# Fitting an antibody Fv to an acidic lipoyl-binding domain

A surface crowded with carboxylates poses a chemical problem: each acid that a binder covers gives up water and needs a polar partner in return. This site, on a lipoyl-binding domain-containing protein from Actinomycetota, mixed such acids with a lysine, an arginine and small nonpolar patches. All structures and binding outcomes here were computed, not measured.

Target sequence: MPIKVTLPQWGMGMSEGTIVEWLVSVGDEVAAGDGLVEIETAKASDTVTAPAAGTVRELIGEVDDDVPVGEVLVVIDEQE

Starting Fv: VH: EVQLQQSGAELVKPGASVKLSCTASGFDFTSYYTHWVKQRPEQGLEWIGRINPSSGKTKYDPKFQGKATITADTSSNTAYLQLSSLTSEDTAVYYCARESHFDYWGQGTTLTVSS VL: DIVLTQSQKFMSTSVGDRVSVTCKASQNIEKALAWYQQKPGQSPKALIYSADLRESGVPDRFTGSGSGTDFTLTISNVQSEDLAEYFCQQSGKWPFTFGGGTKLEIK

Predicted structure:
Amino acid sequence: MPIKVTLPQWGMGMSEGTIVEWLVSVGDEVAAGDGLVEIETAKASDTVTAPAAGTVRELIGEVDDDVPVGEVLVVIDEQE
Amino acid sequence: EVQLQQSGAELVKPGASVKLSCTASGFDFTSYYTHWVKQRPEQGLEWIGRINPSSGKTKYDPKFQGKATITADTSSNTAYLQLSSLTSEDTAVYYCARESHFDYWGQGTTLTVSS
Amino acid sequence: DIVLTQSQKFMSTSVGDRVSVTCKASQNIEKALAWYQQKPGQSPKALIYSADLRESGVPDRFTGSGSGTDFTLTISNVQSEDLAEYFCQQSGKWPFTFGGGTKLEIK
């Protein structure tokens, strides 16, 4: 089952983040809570994590891309 | 009810500039890229570029740098595509679309550049 | 730029048939390929993303497949309303590019 993993809002007033580093590759198996991408915001950096176990299908965007909160970053094919 | 409502058809002369609009409703405009796509019958679909409306930062296909300027006004939930120094090559239908998978498209705006 | 080639510009089929539209990428784009349907006089509509994932509300008879450079959109049990042009699009490498399109006619 596909999951679109989006950039979450980590703090009040956060509207965007910058892709710093991809922590996974297409085809990787992940568990819930595994790090997917490191994001830098105006205040700090943090990691977007997998919401469920599955296979990484697509990584969206490049390092240094400016990403709005809510925009898709990763597509995961959820493990049943 | 996600909707992208585009401005009406334009007939303009070569050498002029035009500004097309795309107004979002039914979703948080600042939570998604807005993309612009050009369609001509013989050349098909071409991605022009995108804007992050929350920051105003853009990314363009190099073919459209200097031709296209993408802006956004978050107070009106509207993205804009400005085209400069118009030629017959700019005659096309222009679409806005949201999100990196282009999950929703506007209805298109026909631009005709004619003397 | 990644070139997407849809080798058949025009295809003709009948209601109830199975038809496949192909798209070949000039470089490996893994699964970063989407399919759009454009009916006459309408804007494009998203069908498939990530090569084989169906958008919400798209009938099961539309199936995407492939990875890397060779991709296929298969329409099973073709219906008269499937009269449209079908485009592939890649998002694996900047800038995003589209295939030239395949017009499907229904006899």

Binder residues carry a VH or VL label, and residues without one belong to the target. Numbering runs sequentially along each chain. Each step was compared with the working design, meaning the best one so far.

## Step 1: VH Y33S

The prediction for VH Y33S was much weaker binding. In CDR-H1, the tyrosine lay against D66, P68 and E71 and hydrogen-bonded to the D66 backbone. Serine gave up those contacts, and its new side-chain hydrogen bond to E71 apparently could not replace the ring's broad coverage. The tyrosine stayed.

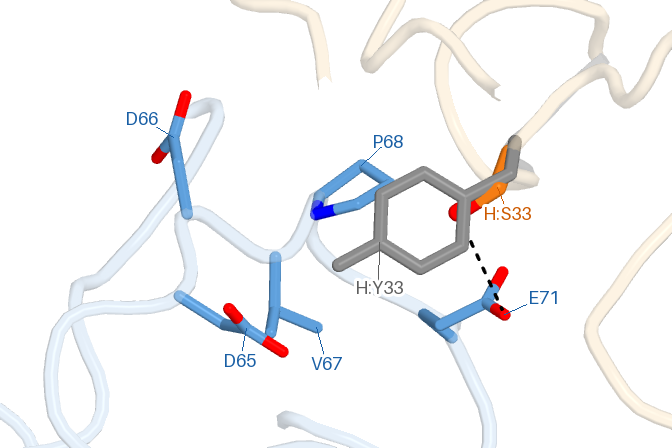
VH Y33S near D66, P68 and E71, with the old side chain gray, the new one orange and target residues blue. Throughout, dashed lines are the polar contacts of just the one model drawn; only those that persist from model to model count as bonds in the text.

## Step 2: VH Y33L

The modeled complex suggested that VH Y33L loosened binding. Leucine still rested against P68 and E71, but lost contact with D66, including the hydrogen bond. Nonpolar bulk therefore seemed to do only part of tyrosine's job, and the change was dropped.

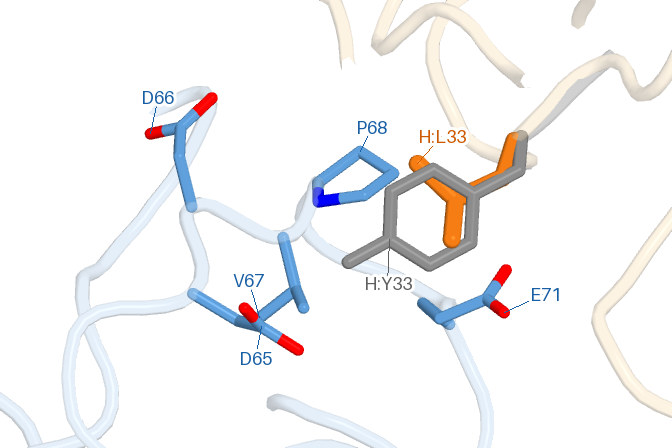
VH Y33L beside D66, P68 and E71.

## Step 3: VL A32S and VL W94T

Adding VL A32S and VL W94T was expected to make binding tighter. In CDR-L1, alanine had merely leaned on E58, whereas serine hydrogen-bonded to it. In CDR-L3, tryptophan had grazed E62, whereas threonine bonded to it through both side chain and backbone. VL S50 also gained contact with R57, while VH H101 lost its bond to K4.

Small hydroxyl groups can replace the water around a carboxylate, which plausibly explained the gain, although neither change was tested alone. Both entered the working design.

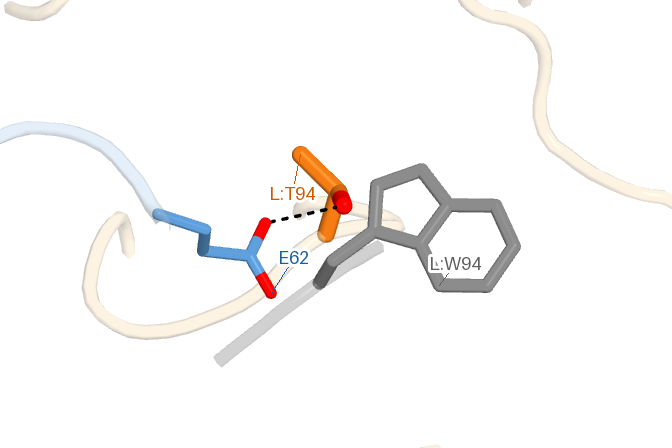
VL W94T next to E62.

## Step 4: VH S31N

The binder with VH S31N was predicted to bind about as avidly as the working design. This CDR-H1 residue traded a hydrogen bond to the V69 backbone for close contact with V69 and G70, keeping its main-chain bond to E71. The exchange appeared even, and serine stayed.

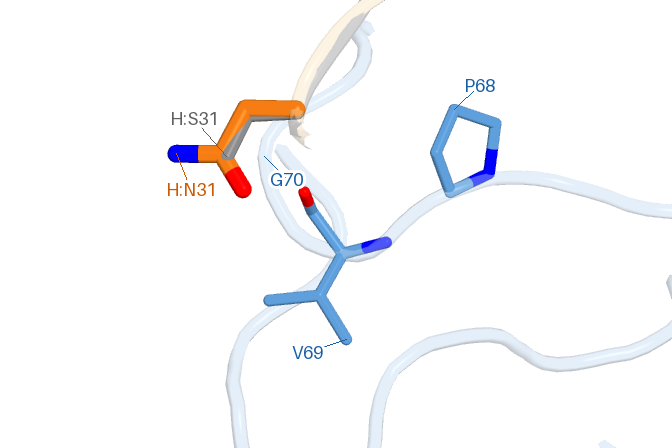
VH S31N beside P68, V69 and G70.

## Step 5: VL K31L

With VL K31L, the modeled binder held the target more firmly. The CDR-L1 lysine had rested against R57, bringing like charges together. Leucine kept the contact without the charge, so relief of repulsion was the likely benefit. Although VL S50 no longer nestled against R57, the change was carried forward.

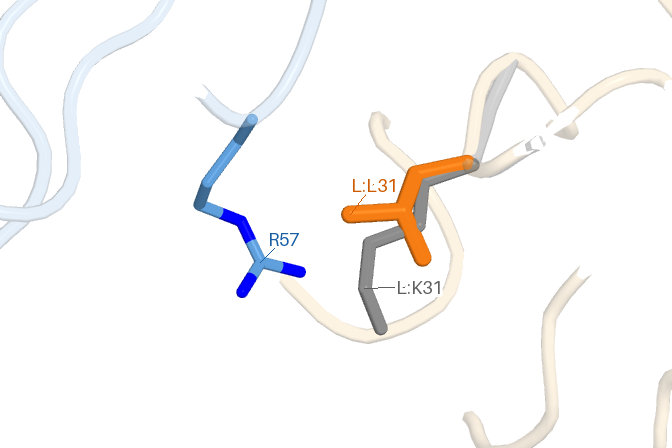
VL K31L next to R57.

## Step 6: VL K93I

The binder bearing VL K93I was predicted to perform like the working design. Lysine and isoleucine alike only brushed E62 from CDR-L3, so there was no salt bridge to lose. The change was not kept.

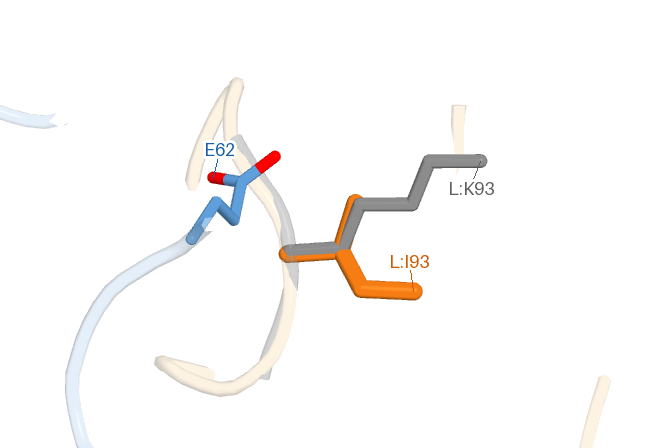
VL K93I near E62.

## Step 7: VL Y49Q and VL L53E

For VL Y49Q with VL L53E, the computed call was far worse. The framework tyrosine had covered K4 and V75, and the CDR-L2 leucine had met P2 and R57. The variant could not be placed reliably, leaving its contacts unknown. Loss of nonpolar surface was a possible cause, and both changes were discarded.

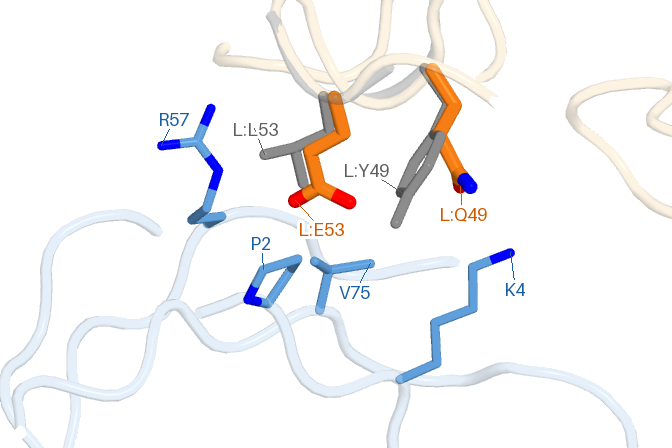
VL Y49Q and VL L53E laid onto the earlier design's pose, near P2, K4, R57 and V75.

## Step 8: VH S31L and VL L31Y

Modeling suggested that VH S31L with VL L31Y loosened binding. The VH leucine touched V69 but lost the hydrogen bonds to the V69 and E71 backbones. The VL tyrosine reached V26 as well as R57, while VL L53 lost contact with R57. Either disturbance could have been responsible, and neither change was retained.

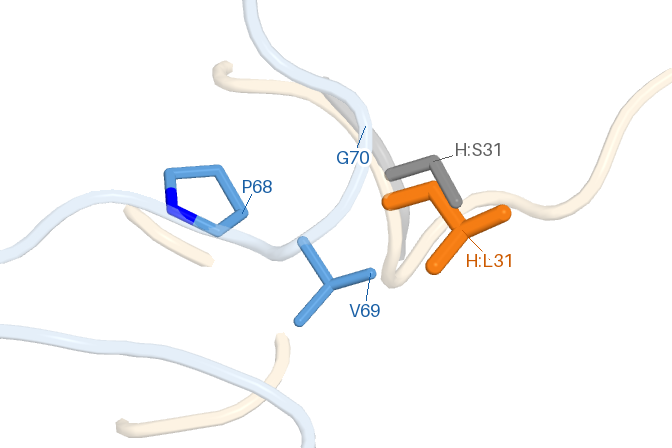
VH S31L beside P68, V69 and G70.

## Step 9: VH Y32P and VH N52G

Adding VH Y32P and VH N52G was expected to leave binding about the same. Proline, like the CDR-H1 tyrosine, only skimmed the target. In CDR-H2, glycine gave up asparagine's hydrogen bond to D66 and most of its contact with P68. VH S55 switched its bond from D66 to E16, and VH K57 gained a salt bridge to E16, perhaps compensating. The pair was set aside.

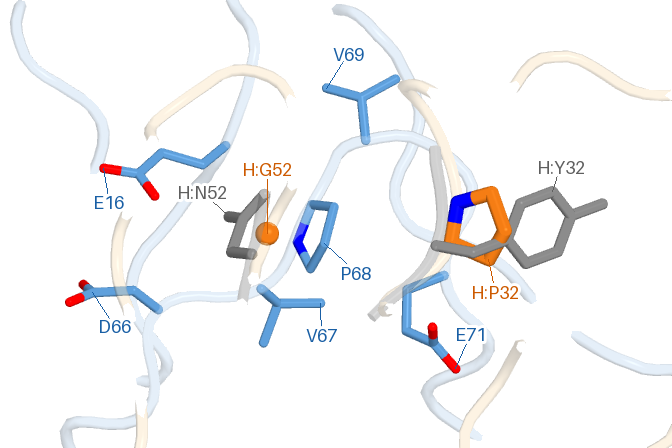
VH N52G and VH Y32P with E16, D66, P68 and E71.

## Step 10: VL L53G and VL S91D

The binder with VL L53G and VL S91D was predicted to bind far less avidly, and no trustworthy pose emerged. Glycine removed the side chain that had met P2 and R57. Aspartate put a negative charge where the CDR-L3 serine had hydrogen-bonded to E58, probably inviting repulsion. Their effects could not be separated, and both were dropped.

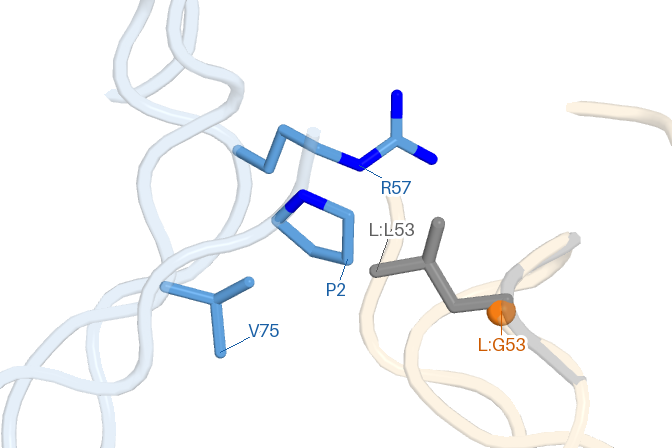
VL L53G laid onto the earlier design's pose, near P2, R57 and V75.

## Step 11: VH S31N

With VH S31N, now tried in the presence of VL L31, the modeled binder held the target about as firmly. Asparagine again exchanged the V69 hydrogen bond for contact with V69 and G70 and preserved the main-chain bond to E71. Serine remained.

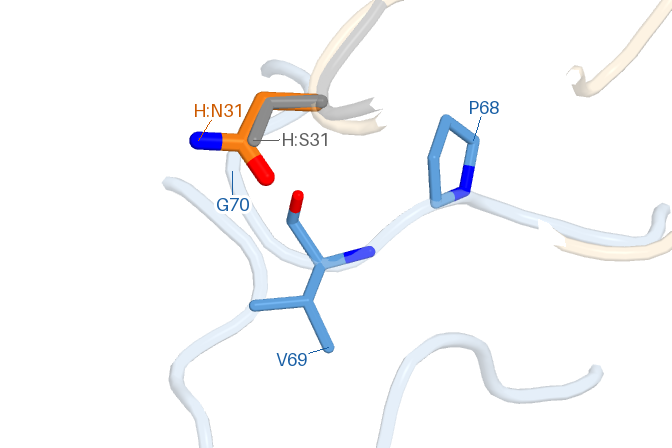
VH S31N near P68, V69 and G70.

## Step 12: VH S31D and VH Y32R

The binder bearing VH S31D and VH Y32R performed like the working design in the prediction. Aspartate made the same contacts as asparagine had, while arginine hydrogen-bonded to the G70 backbone where tyrosine had been only loosely engaged. The new bond brought no evident net gain, and the pair was not adopted.

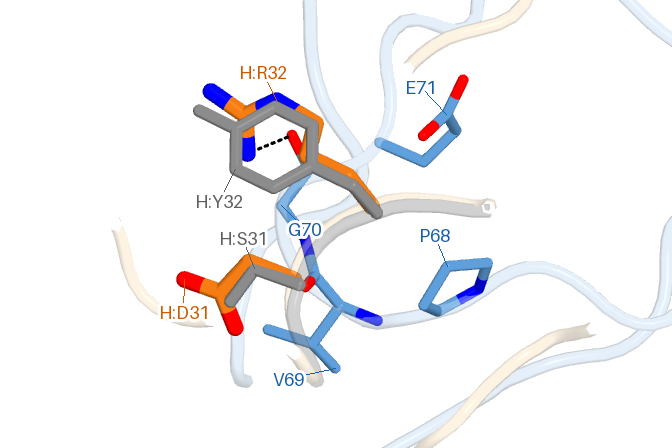
VH S31D and VH Y32R beside P68, V69, G70 and E71.

## Step 13: VH K59R and VH H101Y

The computed verdict on VH K59R with VH H101Y was far worse. Arginine preserved the CDR-H2 salt bridges to E62 and D65. In CDR-H3, tyrosine kept histidine's hydrogen bond to E58 and pressed against E58 and I60.

Elsewhere, however, VH E99 lost its salt bridge to K4, VL Y49 lost V75, and VH Y33 no longer lay against D66. The larger side chains may have unsettled their neighbors. Both changes were rejected.

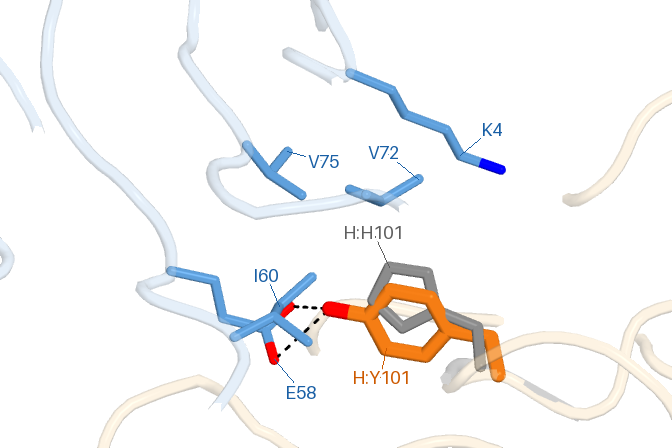
VH H101Y among K4, E58, I60, V72 and V75.

## Step 14: VH T30V

The modeled complex suggested that VH T30V left binding essentially unchanged. Both residues sat at the fringe of the CDR-H1 contact area, scarcely reaching P68 and V69. Threonine stayed.

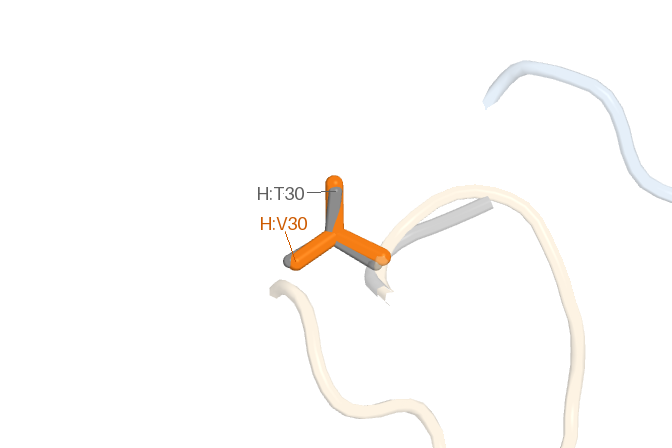
VH T30V, with no target residue close enough to be drawn.

## Step 15: VH Y33R and VH R50K

Adding VH Y33R and VH R50K was expected to make binding much weaker. The new arginine formed salt bridges with D65 and E71 and kept the bond to the D66 backbone, while lysine preserved the CDR-H2 bridge to D65. Yet the ring's contact with D66 disappeared, as did the VH E99 bridge to K4 and the VH S100 backbone bond to E71. Added charge pairing apparently failed to offset a disturbed fit, and the pair was discarded.

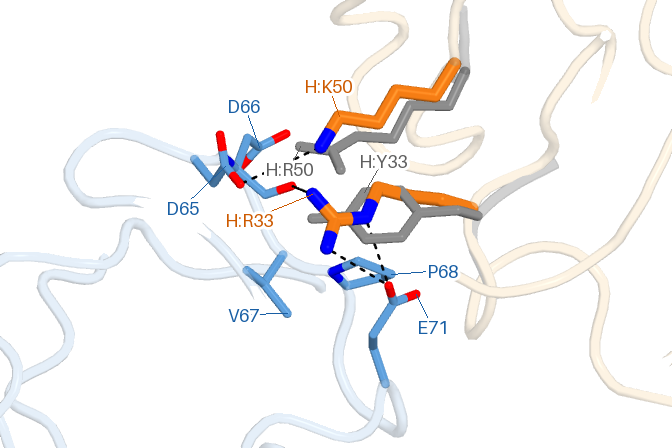
VH Y33R and VH R50K with D65, D66, P68 and E71.

## Step 16: VL K93T

The binder with VL K93T was predicted to bind about as avidly as the working design. Threonine, like lysine, made only glancing contact with E62, and a new bond from VH S55 to E16 brought no clear benefit. Lysine stayed.

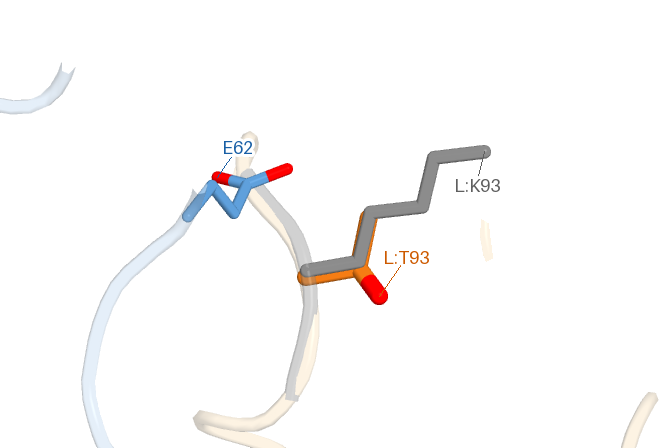
VL K93T near E62.

## The resulting design

The best design came from step 5 and carried VL K31L, VL A32S and VL W94T. It had a confidently modeled interface and was predicted to bind far better than the starting Fv.

Final Fv: VH: EVQLQQSGAELVKPGASVKLSCTASGFDFTSYYTHWVKQRPEQGLEWIGRINPSSGKTKYDPKFQGKATITADTSSNTAYLQLSSLTSEDTAVYYCARESHFDYWGQGTTLTVSS VL: DIVLTQSQKFMSTSVGDRVSVTCKASQNIELSLAWYQQKPGQSPKALIYSADLRESGVPDRFTGSGSGTDFTLTISNVQSEDLAEYFCQQSGKTPFTFGGGTKLEIK

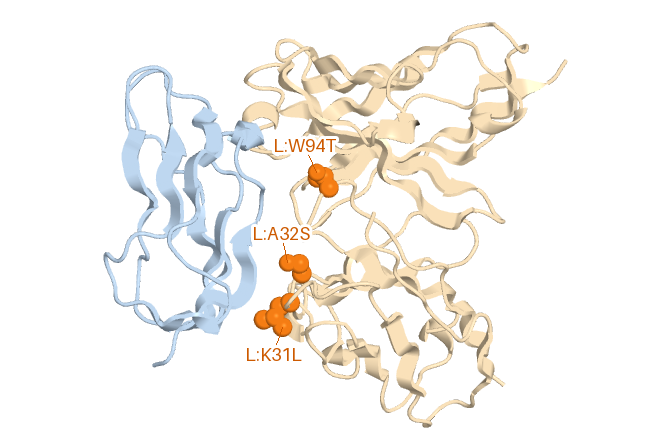
The whole final complex, with the target pale blue, the binder pale orange and the side chains that differ from the start as orange spheres.

## What this target wants from a binder

The predictions favored small hydroxyl side chains facing the glutamates: VL S32, VL S50 and VL S91 at E58, and VL T94 at E62. Beside R57, they preferred nonpolar VL L31 to lysine, with VL D52 supplying the countercharge. Across D66, P68 and E71, they preferred aromatic VH Y33 to serine or leucine.

The favored interface also kept basic VH R50 and VH K59 at D65, acidic VH E99 at K4, VH H101 at E58, and the nonpolar surfaces of VL Y49 and VL L53. Support for these was less direct, coming from contacts and paired changes. VH T30, VH Y32 and VL K93 tolerated the replacements tried, and VH S31 accepted those that preserved its main-chain bond to E71.

The predictions argued against a positive charge beside R57 and, more tentatively, against an acid or extra bulk beside E58 or stripping the cover from P2 and V75. They also disfavored variants that gained contacts while losing the salt bridge to K4.